Mutations in a nanobody designed against a Fulvivirga zinc-dependent peptidase

Target, a zinc-dependent peptidase from Fulvivirga: MKRYQPLSADHQNILRKYCAYYNLLSYEDKQRFQKRVQRFMYSKQFIPRVYKEVTDEMRVLISATAIQLTFGLPQIYLTHFDKILIYPDSYYSRITWKYHVGEVNPRMGMIILSWKSFVDGYADLTDSLNVGIHEMAHAIHFENRIRNEEFDFLDRRSLSELEQITARELPKIRNEEVHFFRSYAGTNEHEFFAVALEYFFEKPVEFKKSIPDLYGTLSRLLNQDPVELYRLV

Starting nanobody, numbered sequentially along the chain: QVQLVESGGGLVQPGGSLRLSCVDSRSLLSSSTANWYRQAPGKERELVAALNPFGSTKYADSVKGRFTISRDNAKNTVYLQMRDLKPEDTAVYYCNLKLAGIGPRLPWGQGTQVTVSS

Predicted complex (target, then binder):
């Protein structure tokens, strides 16, 4: 059975209630977004941890996060990551021996999220971590490198530019010469990418002003321009 | 352009009440975290109250029990009910929307002045 159908009325209502990005789309793009969310959502195994079951809100909103990040690209569904594990709060990772609020495990094909931390992004009073964007950014980065049907979906020129800019900016963050990104961005190139995508979508005007070449590179990489999309200037 | 319009401020005596309103002309309220901030002269803008699309609220310690944030999505309006007002509540009050899911904070409006004095 092909998955070209729009979301159910209940799932559409969840998007209208919680996803501002969706609500700003044209009618045609809303239909495209729904179809991509539906296909993503039904291609994943959502596994409750501690919870008895996964709610429709969890399924729809987590899927919508992944689709929003890739909406400017050809149809990308992160097919390597077939499992999404949902914890109520921070959890102990047996892999890292630490408490986490999210992680991406490409070996196991898993994306792992704390629901509390995911929802906290909606009430972000400090403009802090968006765990949904952060983990989906990791998944996108891994998916591009994994040899499957989605291999190499990111533009190579833009990716090369990103690598050059990353090499320039990481030392500055580590030496505390640059303060726009939170210090965690200096951890390594993977964390830099994830934090940069958070700021790209969450603080696009400030980002474009502070590091315009990186903003332009990410805009080309994702084929999206949040400043223009949200009509912020 | 997104336009947020605050109203309902004014001069009130200590112990009095005011209800602030904020109208969202783009109908983004239902899918946003609504916030009230305030800025007193010479001070930094500070968060007063927040209400996310899931119905969860957060309040600054200085206003807990006295202020209540609420919304009416049908009217595209967010409210701040202020009770037991004190001189230290004097400030320009701003509403703001942070787009839910993945999205930025919208541009600030003009705000509405609240003055608490005898």
């Amino acid at each position: 059975m092909k998955r070209y159908q729009p979301l159910s009325a209940d799932h559409q209502n969840i998007l209208r209630k919680y996803c501002a990005y969706y609500n700003l789309l044209s009618y045609e793009d809303k239909q495209r977004f729904q179809k991509r969310v539906q296909r993503f959502m039904y291609s994943k195994q959502f596994i409750p941890r501690v919870y008895k079951e996964v709610t429709d809100e969890m399924r729809v909103l987590i899927s919508a996060t992944a689709i929003q990040l890739t909406f400017g690209l050809p149809q990308i569904y992160l097919t390597h990551f077939d499992k999404i594990l949902i914890y109520p709060d921070s959890y102990y990772s047996r892999i890292t021996w630490k408490y986490h609020v999210g992680e991406v495990n490409p070996r196991m094909g898993m994306i792992i999220l704390s629901w509390k931390s995911f929802v906290d992004g909606y009430a972000d009073l400090t403009d802090s971590l968006n765990v949904g964007i952060h983990e989906m950014a990791h998944a996108i980065h891994f998916e591009n490198r994994i040899r499957n049907e989605e291999f190499d979906f990111l533009d190579r020129r833009s990716l090369s530019e990103l690598e050059q800019i990353t090499a320039r900016e990481l030392p500055k963050i580590r030496n505390e010469e640059v303060h726009f990104f939170r210090s965690y961005a200096g951890t390594n190139e993977h964390e830099f990418f994830a934090v940069a995508l958070e700021y790209f979508f969450e603080k696009p005007v400030e980002f474009k002003k502070s590091i315009p070449d990186l903003y332009g590179t990410l805009s080309r990489l994702l084929n999206q321009d949040p400043v223009e999309l949200y009509r912020l200037v | 352009q997104v336009q947020l319009v605050e109203s309902g401020g004014g001069l009130v005596q200590p112990g009095g009440s005011l209800r602030l309103s904020c109208v969202d002309s783009r109908s983004l309220l239902s899918s946003s975290t609504a916030n009230w901030y305030r800025q007193a002269p010479g001070k930094e803008r500070e968060l007063v109250a927040a209400l996310n699309p899931f119905g969860s609220t957060k309040y600054a310690d200085s206003v807990k029990g006295r202020f209540t944030i609420s919304r009416d999505n049908a009217k595209n309006t967010v409210y701040l009910q202020m009770r037991d007002l004190k001189p230290e509540d004097t400030a320009v009050y701003y509403c703001n929307l942070k787009l839910a899911g993945i999205g930025p904070r919208l541009p600030w409006g003009q705000g509405t002045q609240v003055t608490v004095s005898s």

All structures and outcomes are computed, not measured, each effect coming from a comparison of predicted interfaces.

The first trial, p.Ala100Pro in the nanobody's CDR3, is predicted to be severely deleterious. Ala100 rests against target Tyr122, whereas the mutant cannot be placed reliably on the target. Proline restricts the backbone and lacks an amide hydrogen, and either property may disturb this loop.

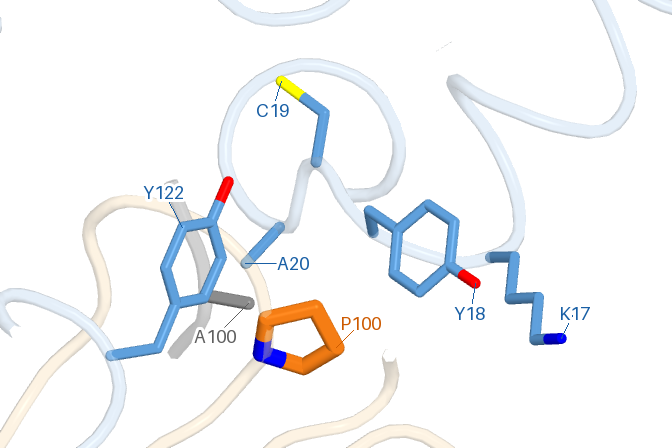
The p.Ala100Pro site near target Tyr18, Ala20 and Tyr122, with the old side chain gray, the new one orange and target residues blue. Only one of the repeated predictions is pictured each time, with dashes for its possible hydrogen bonds; the text counts only contacts that most of the models share.

The calculation strongly disfavors p.Ser30Arg + p.Pro53Arg + p.Gly101His. In the parent, still the starting design, Ser30 grazes target Arg16 and Lys17, Pro53 meets target Tyr18, and the Gly101 backbone hydrogen-bonds to target Asn130. No credible complex emerges. Crowding or charge repulsion could be responsible, but no single mutation can be blamed.

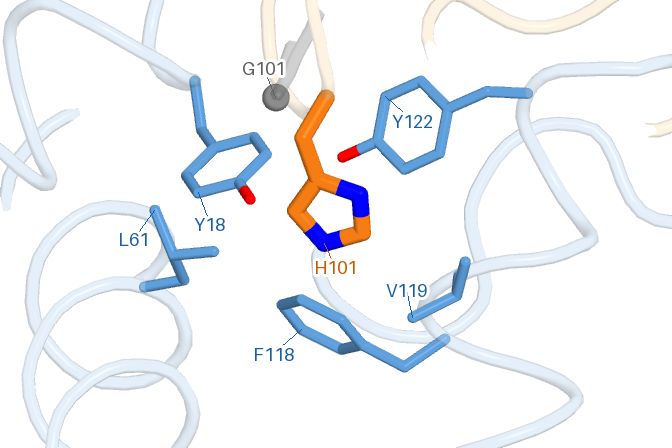
The p.Gly101His site with target Tyr18, Phe118 and Tyr122.

With p.Ala100Leu, the modelled interaction gets weaker. Leucine keeps the contact with target Tyr122 and reaches Tyr18 as well, but in CDR1 Leu28 loses target Leu24. Taken with the proline result, this suggests that position 100 suits a small residue with an ordinary backbone.

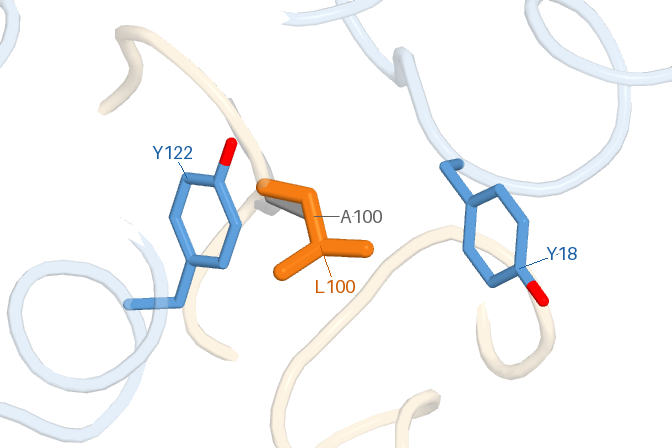
The p.Ala100Leu site with target Tyr18 and Tyr122.

The combination p.Ser31Arg + p.Gly101Arg + p.Ile102Leu is far inferior by the score. The parent's Ser31 touches target Tyr18 and Ala20 and hydrogen-bonds to Asn23. Its Ile102 nestles among target Thr65, Gln68, Ile133 and Phe201. The mutant has no dependable placement, perhaps because long, charged arginines replace very small interface residues.

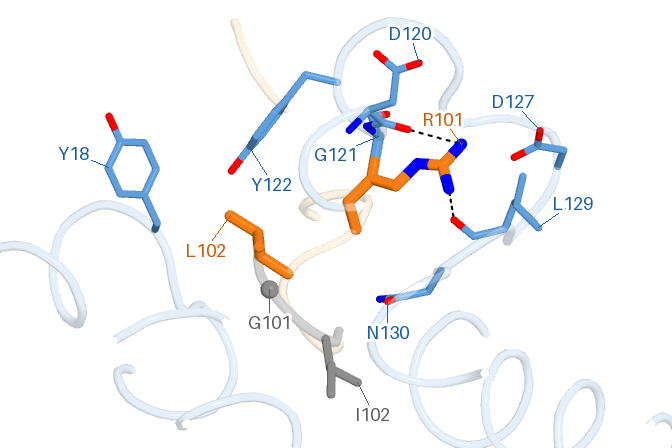
The p.Ile102Leu and p.Gly101Arg sites with target Tyr122, Asp127 and Asn130.

Next, p.Ser30Lys + p.Ser31Gln + p.Arg105His is predicted to be damaging. Gln31 trades serine's hydrogen bond to target Asn23 for one to the Arg16 backbone, and loses touch with Tyr18. Lys30 and His105 stay peripheral, like the residues they replace, while the Gly103 backbone loses its hydrogen bond to target Glu202. The new bond apparently does not repay these losses.

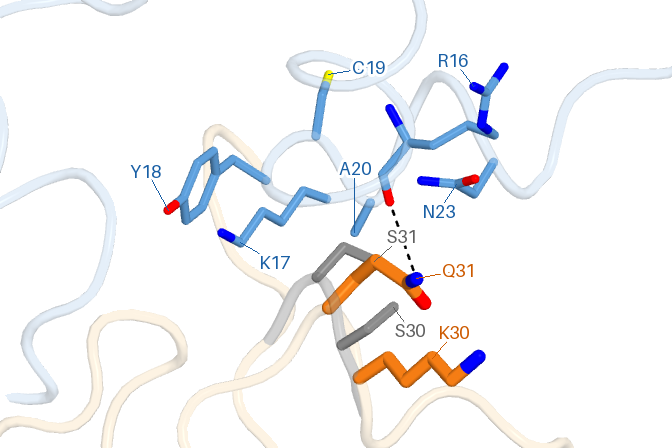
The p.Ser31Gln and p.Ser30Lys sites with target Arg16, Lys17, Ala20 and Asn23.

In CDR1, p.Leu28Phe is predicted to be neutral. Either hydrophobic side chain lies against target Leu24. Elsewhere, Ala100 gains a backbone hydrogen bond with target Ala20 and Gly101 loses its bond to Asn130. The parent keeps leucine.

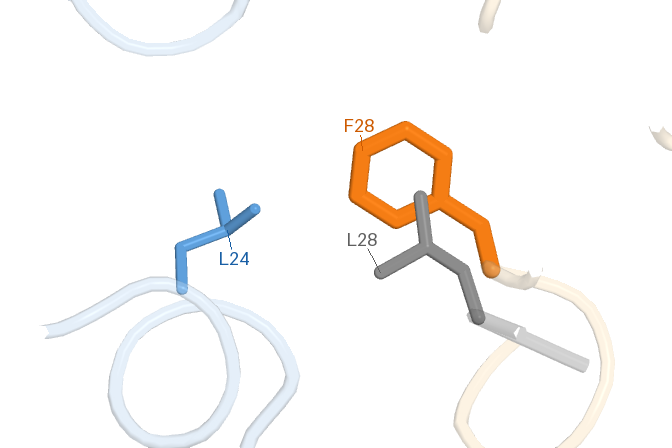
The p.Leu28Phe site with target Leu24.

The calculation disfavors p.Thr33Asp. Aspartate still touches target Ala123 but forfeits threonine's hydrogen bond to the Tyr122 backbone, and the bond from Gly103 to target Glu202 also disappears. A carboxylate cannot donate a hydrogen bond as a hydroxyl does, and it may be unwelcome near target Asp124.

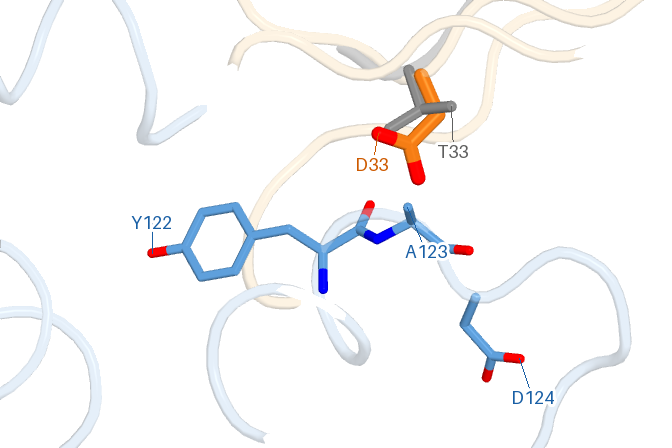
The p.Thr33Asp site with target Tyr122, Ala123 and Asp124.

The set p.Ser30Thr + p.Pro53Val + p.Pro104Arg is predicted to be tolerated, with no net gain. Thr30 settles against target Lys17, and Val53 preserves the contact with Tyr18. Arg104 retains target Tyr230 but gives up proline's contacts with Pro204 and Leu232. The nanobody's Lys98 switches its salt bridge from target Glu202 to Asp124. Gains and losses may cancel, and the parent stands.

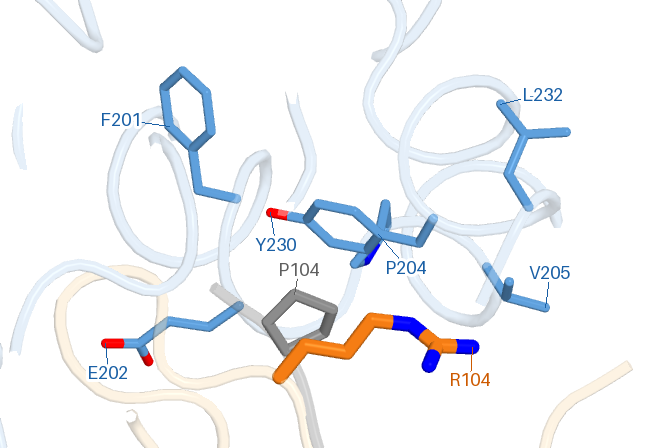
The p.Pro104Arg site with target Pro204, Tyr230 and Leu232.

On its own, p.Ile102Leu leaves the modelled interaction about as strong as before and is not retained. Leucine exchanges target Phe201 for Leu69 while keeping Thr65, Gln68 and Ile133, along with the backbone hydrogen bonds to Gln68 and Tyr230. This pocket seems to accept either isomer, which points to one or both arginines as the cause of the earlier loss.

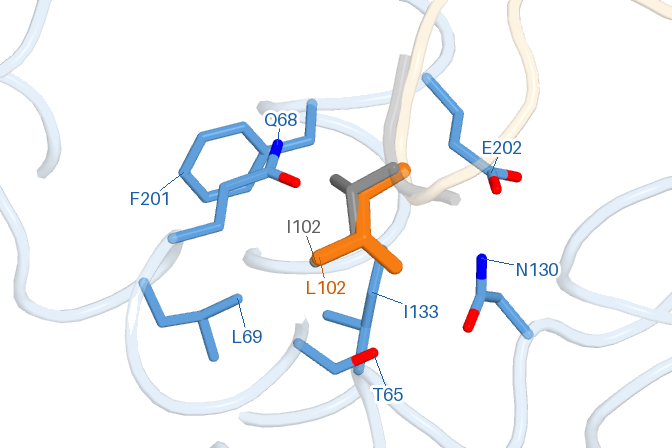
The p.Ile102Leu site with target Thr65, Gln68, Leu69, Ile133 and Phe201.

In CDR2, p.Thr57Trp is predicted to be beneficial and enters the parent. Threonine has no lasting contact with the target, and tryptophan only brushes Leu125, which the nanobody's Thr33 now also meets. The indole may help settle this edge of the interface, although such light contact hardly explains the gain.

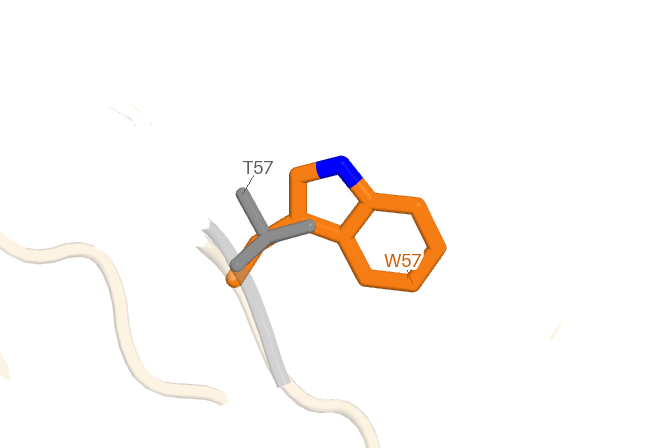
The p.Thr57Trp site, with no target residue close enough to be drawn.

The modelled interaction gets stronger with p.Pro104Val, which is also carried forward. Valine keeps proline's contacts with target Pro204, Tyr230 and Leu232 and adds Glu202. Elsewhere, Ser30 gains a hydrogen bond to the target's Arg16 backbone, Lys98 moves its salt bridge from Glu202 to Asp124, and Phe54 and Leu99 lose target Tyr122 and Tyr230, respectively. Valine may let CDR3 reseat itself while remaining compact and hydrophobic.

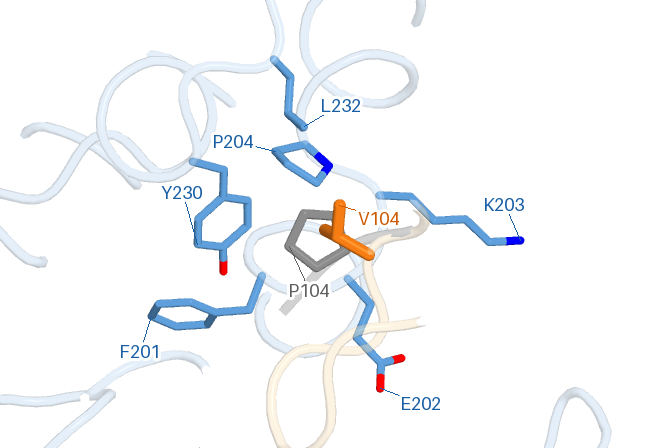
The p.Pro104Val site with target Glu202, Pro204, Tyr230 and Leu232.

Against this parent, p.Ser30Pro + p.Phe54Asn + p.Gly101Leu is predicted to be highly damaging. No trustworthy complex is obtained. The parent's Phe54 lies among target Tyr18, Leu61, Val119 and Ala123, a nonpolar patch that asparagine would probably cover poorly. Its Ser30 and Gly101 hydrogen-bond to the backbones of target Arg16 and Tyr122, respectively. Any of the mutations could contribute.

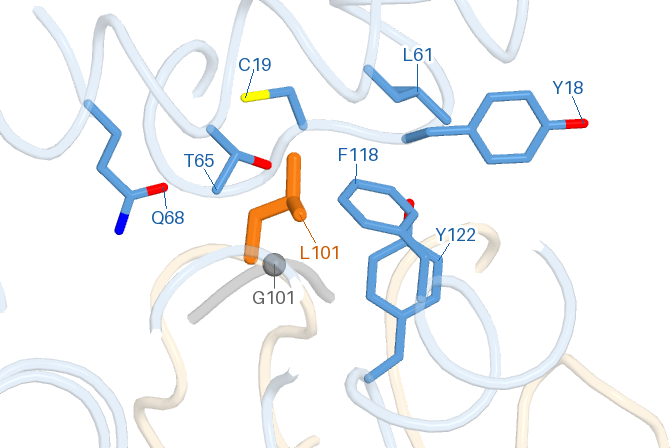
The p.Gly101Leu site with target Tyr18, Leu61, Phe118 and Tyr122.

The combination p.Arg26Tyr + p.Ser31Pro + p.Arg105Leu is superior by the score and becomes the parent. Tyr26 leans on target Val233, giving up arginine's hydrogen bond to the Tyr230 backbone but removing a like charge near Arg231. Pro31 keeps target Tyr18, Cys19 and Ala20 and replaces the hydrogen bond to Asn23 with nonpolar contact. Arg105 only skims the target, and Leu105 has no persistent contact. Less repulsion and a stiffer CDR1 are plausible reasons, but the contributions cannot be separated.

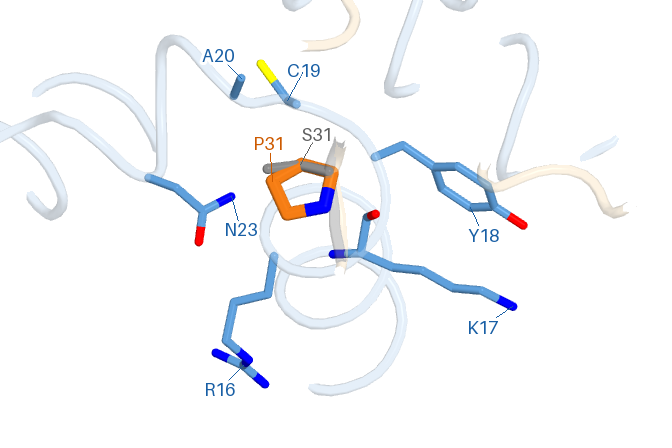
The p.Ser31Pro site with target Tyr18, Cys19, Ala20 and Asn23.

With p.Trp57Lys + p.Lys58Asn + p.Val104Trp, the predicted effect is deleterious. Positions 57 and 58 lose their light contacts with target Leu125, and Asn52 loses its hydrogen bond to the Ala123 backbone. Trp104 keeps target Tyr230 and reaches Val205. A loosened CDR2, excess bulk at 104, or both could account for the result.

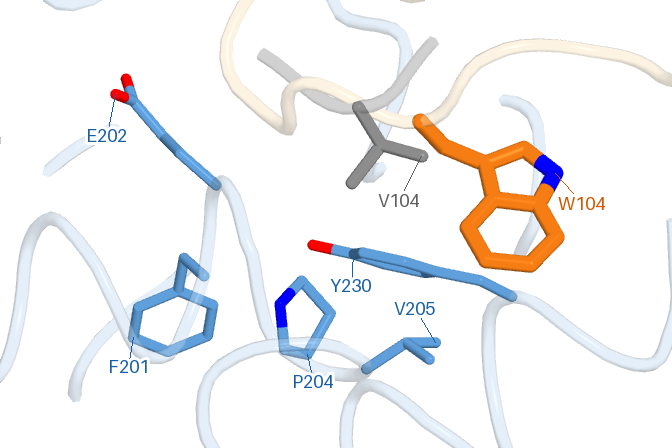
The p.Val104Trp site with target Pro204, Val205 and Tyr230.

Finally, p.Val104Ile is predicted to be neutral. Valine in this parent rests on target Tyr230, and isoleucine extends to Pro204 as well. The extra carbon brings no evident advantage, so valine stays.

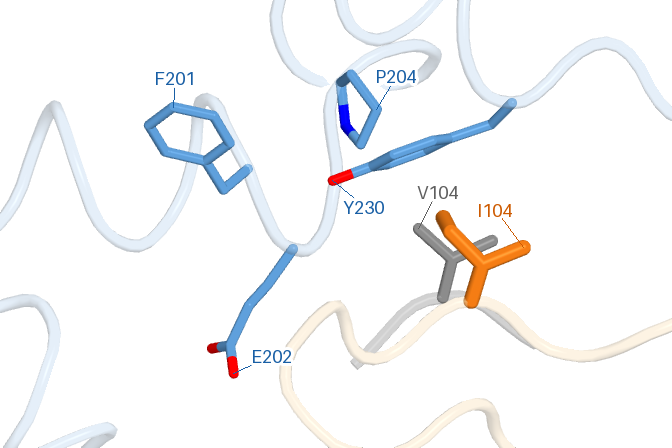
The p.Val104Ile site with target Pro204 and Tyr230.

The best design carries p.Arg26Tyr + p.Ser31Pro + p.Thr57Trp + p.Pro104Val + p.Arg105Leu. It has a confidently predicted interface and is far superior to the starting nanobody by the score.

Final nanobody: QVQLVESGGGLVQPGGSLRLSCVDSYSLLSPSTANWYRQAPGKERELVAALNPFGSWKYADSVKGRFTISRDNAKNTVYLQMRDLKPEDTAVYYCNLKLAGIGVLLPWGQGTQVTVSS

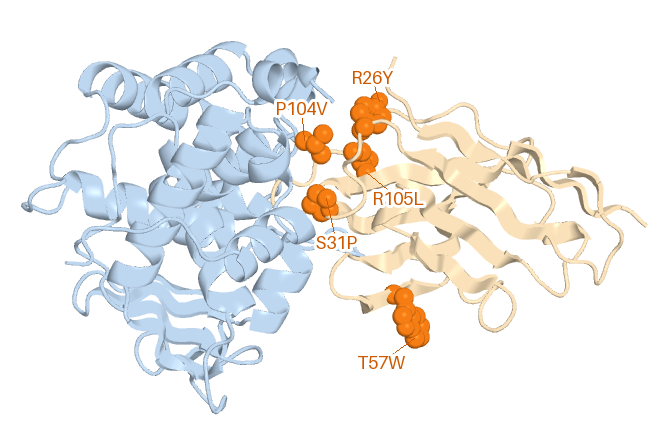
The final complex, with the target pale blue, the nanobody pale orange and side chains that differ from the start as orange spheres.

For this target, the predictions favor a largely nonpolar interface secured by backbone hydrogen bonds. In CDR1 they favor leucine or phenylalanine at 28 against target Leu24, a compact residue at 31 against Tyr18 to Ala20, and threonine at 33 bonding to the backbone around Ala123. Tyr26, Pro31 and Leu105 are supported only as a group. In CDR2, Phe54 covers target Tyr18, Leu61 and Val119, Asn52 bonds to Ala123, and tryptophan is preferred to threonine at 57.

In CDR3, the favored pattern is Lys98 facing target Asp124 and Asp127, small Ala100 and Gly101 bonding to the Ala20 and Tyr122 backbones, and a branched hydrophobic residue at 102. Ile102 ends up against target Ala20, Tyr21 and Tyr230, with valine or isoleucine at 104 also covering Tyr230. The calculations argue against aspartate at 33 and proline or leucine at 100. They also discourage long side chains at 31 and any replacement of Gly101, although those mutations appear only in combinations.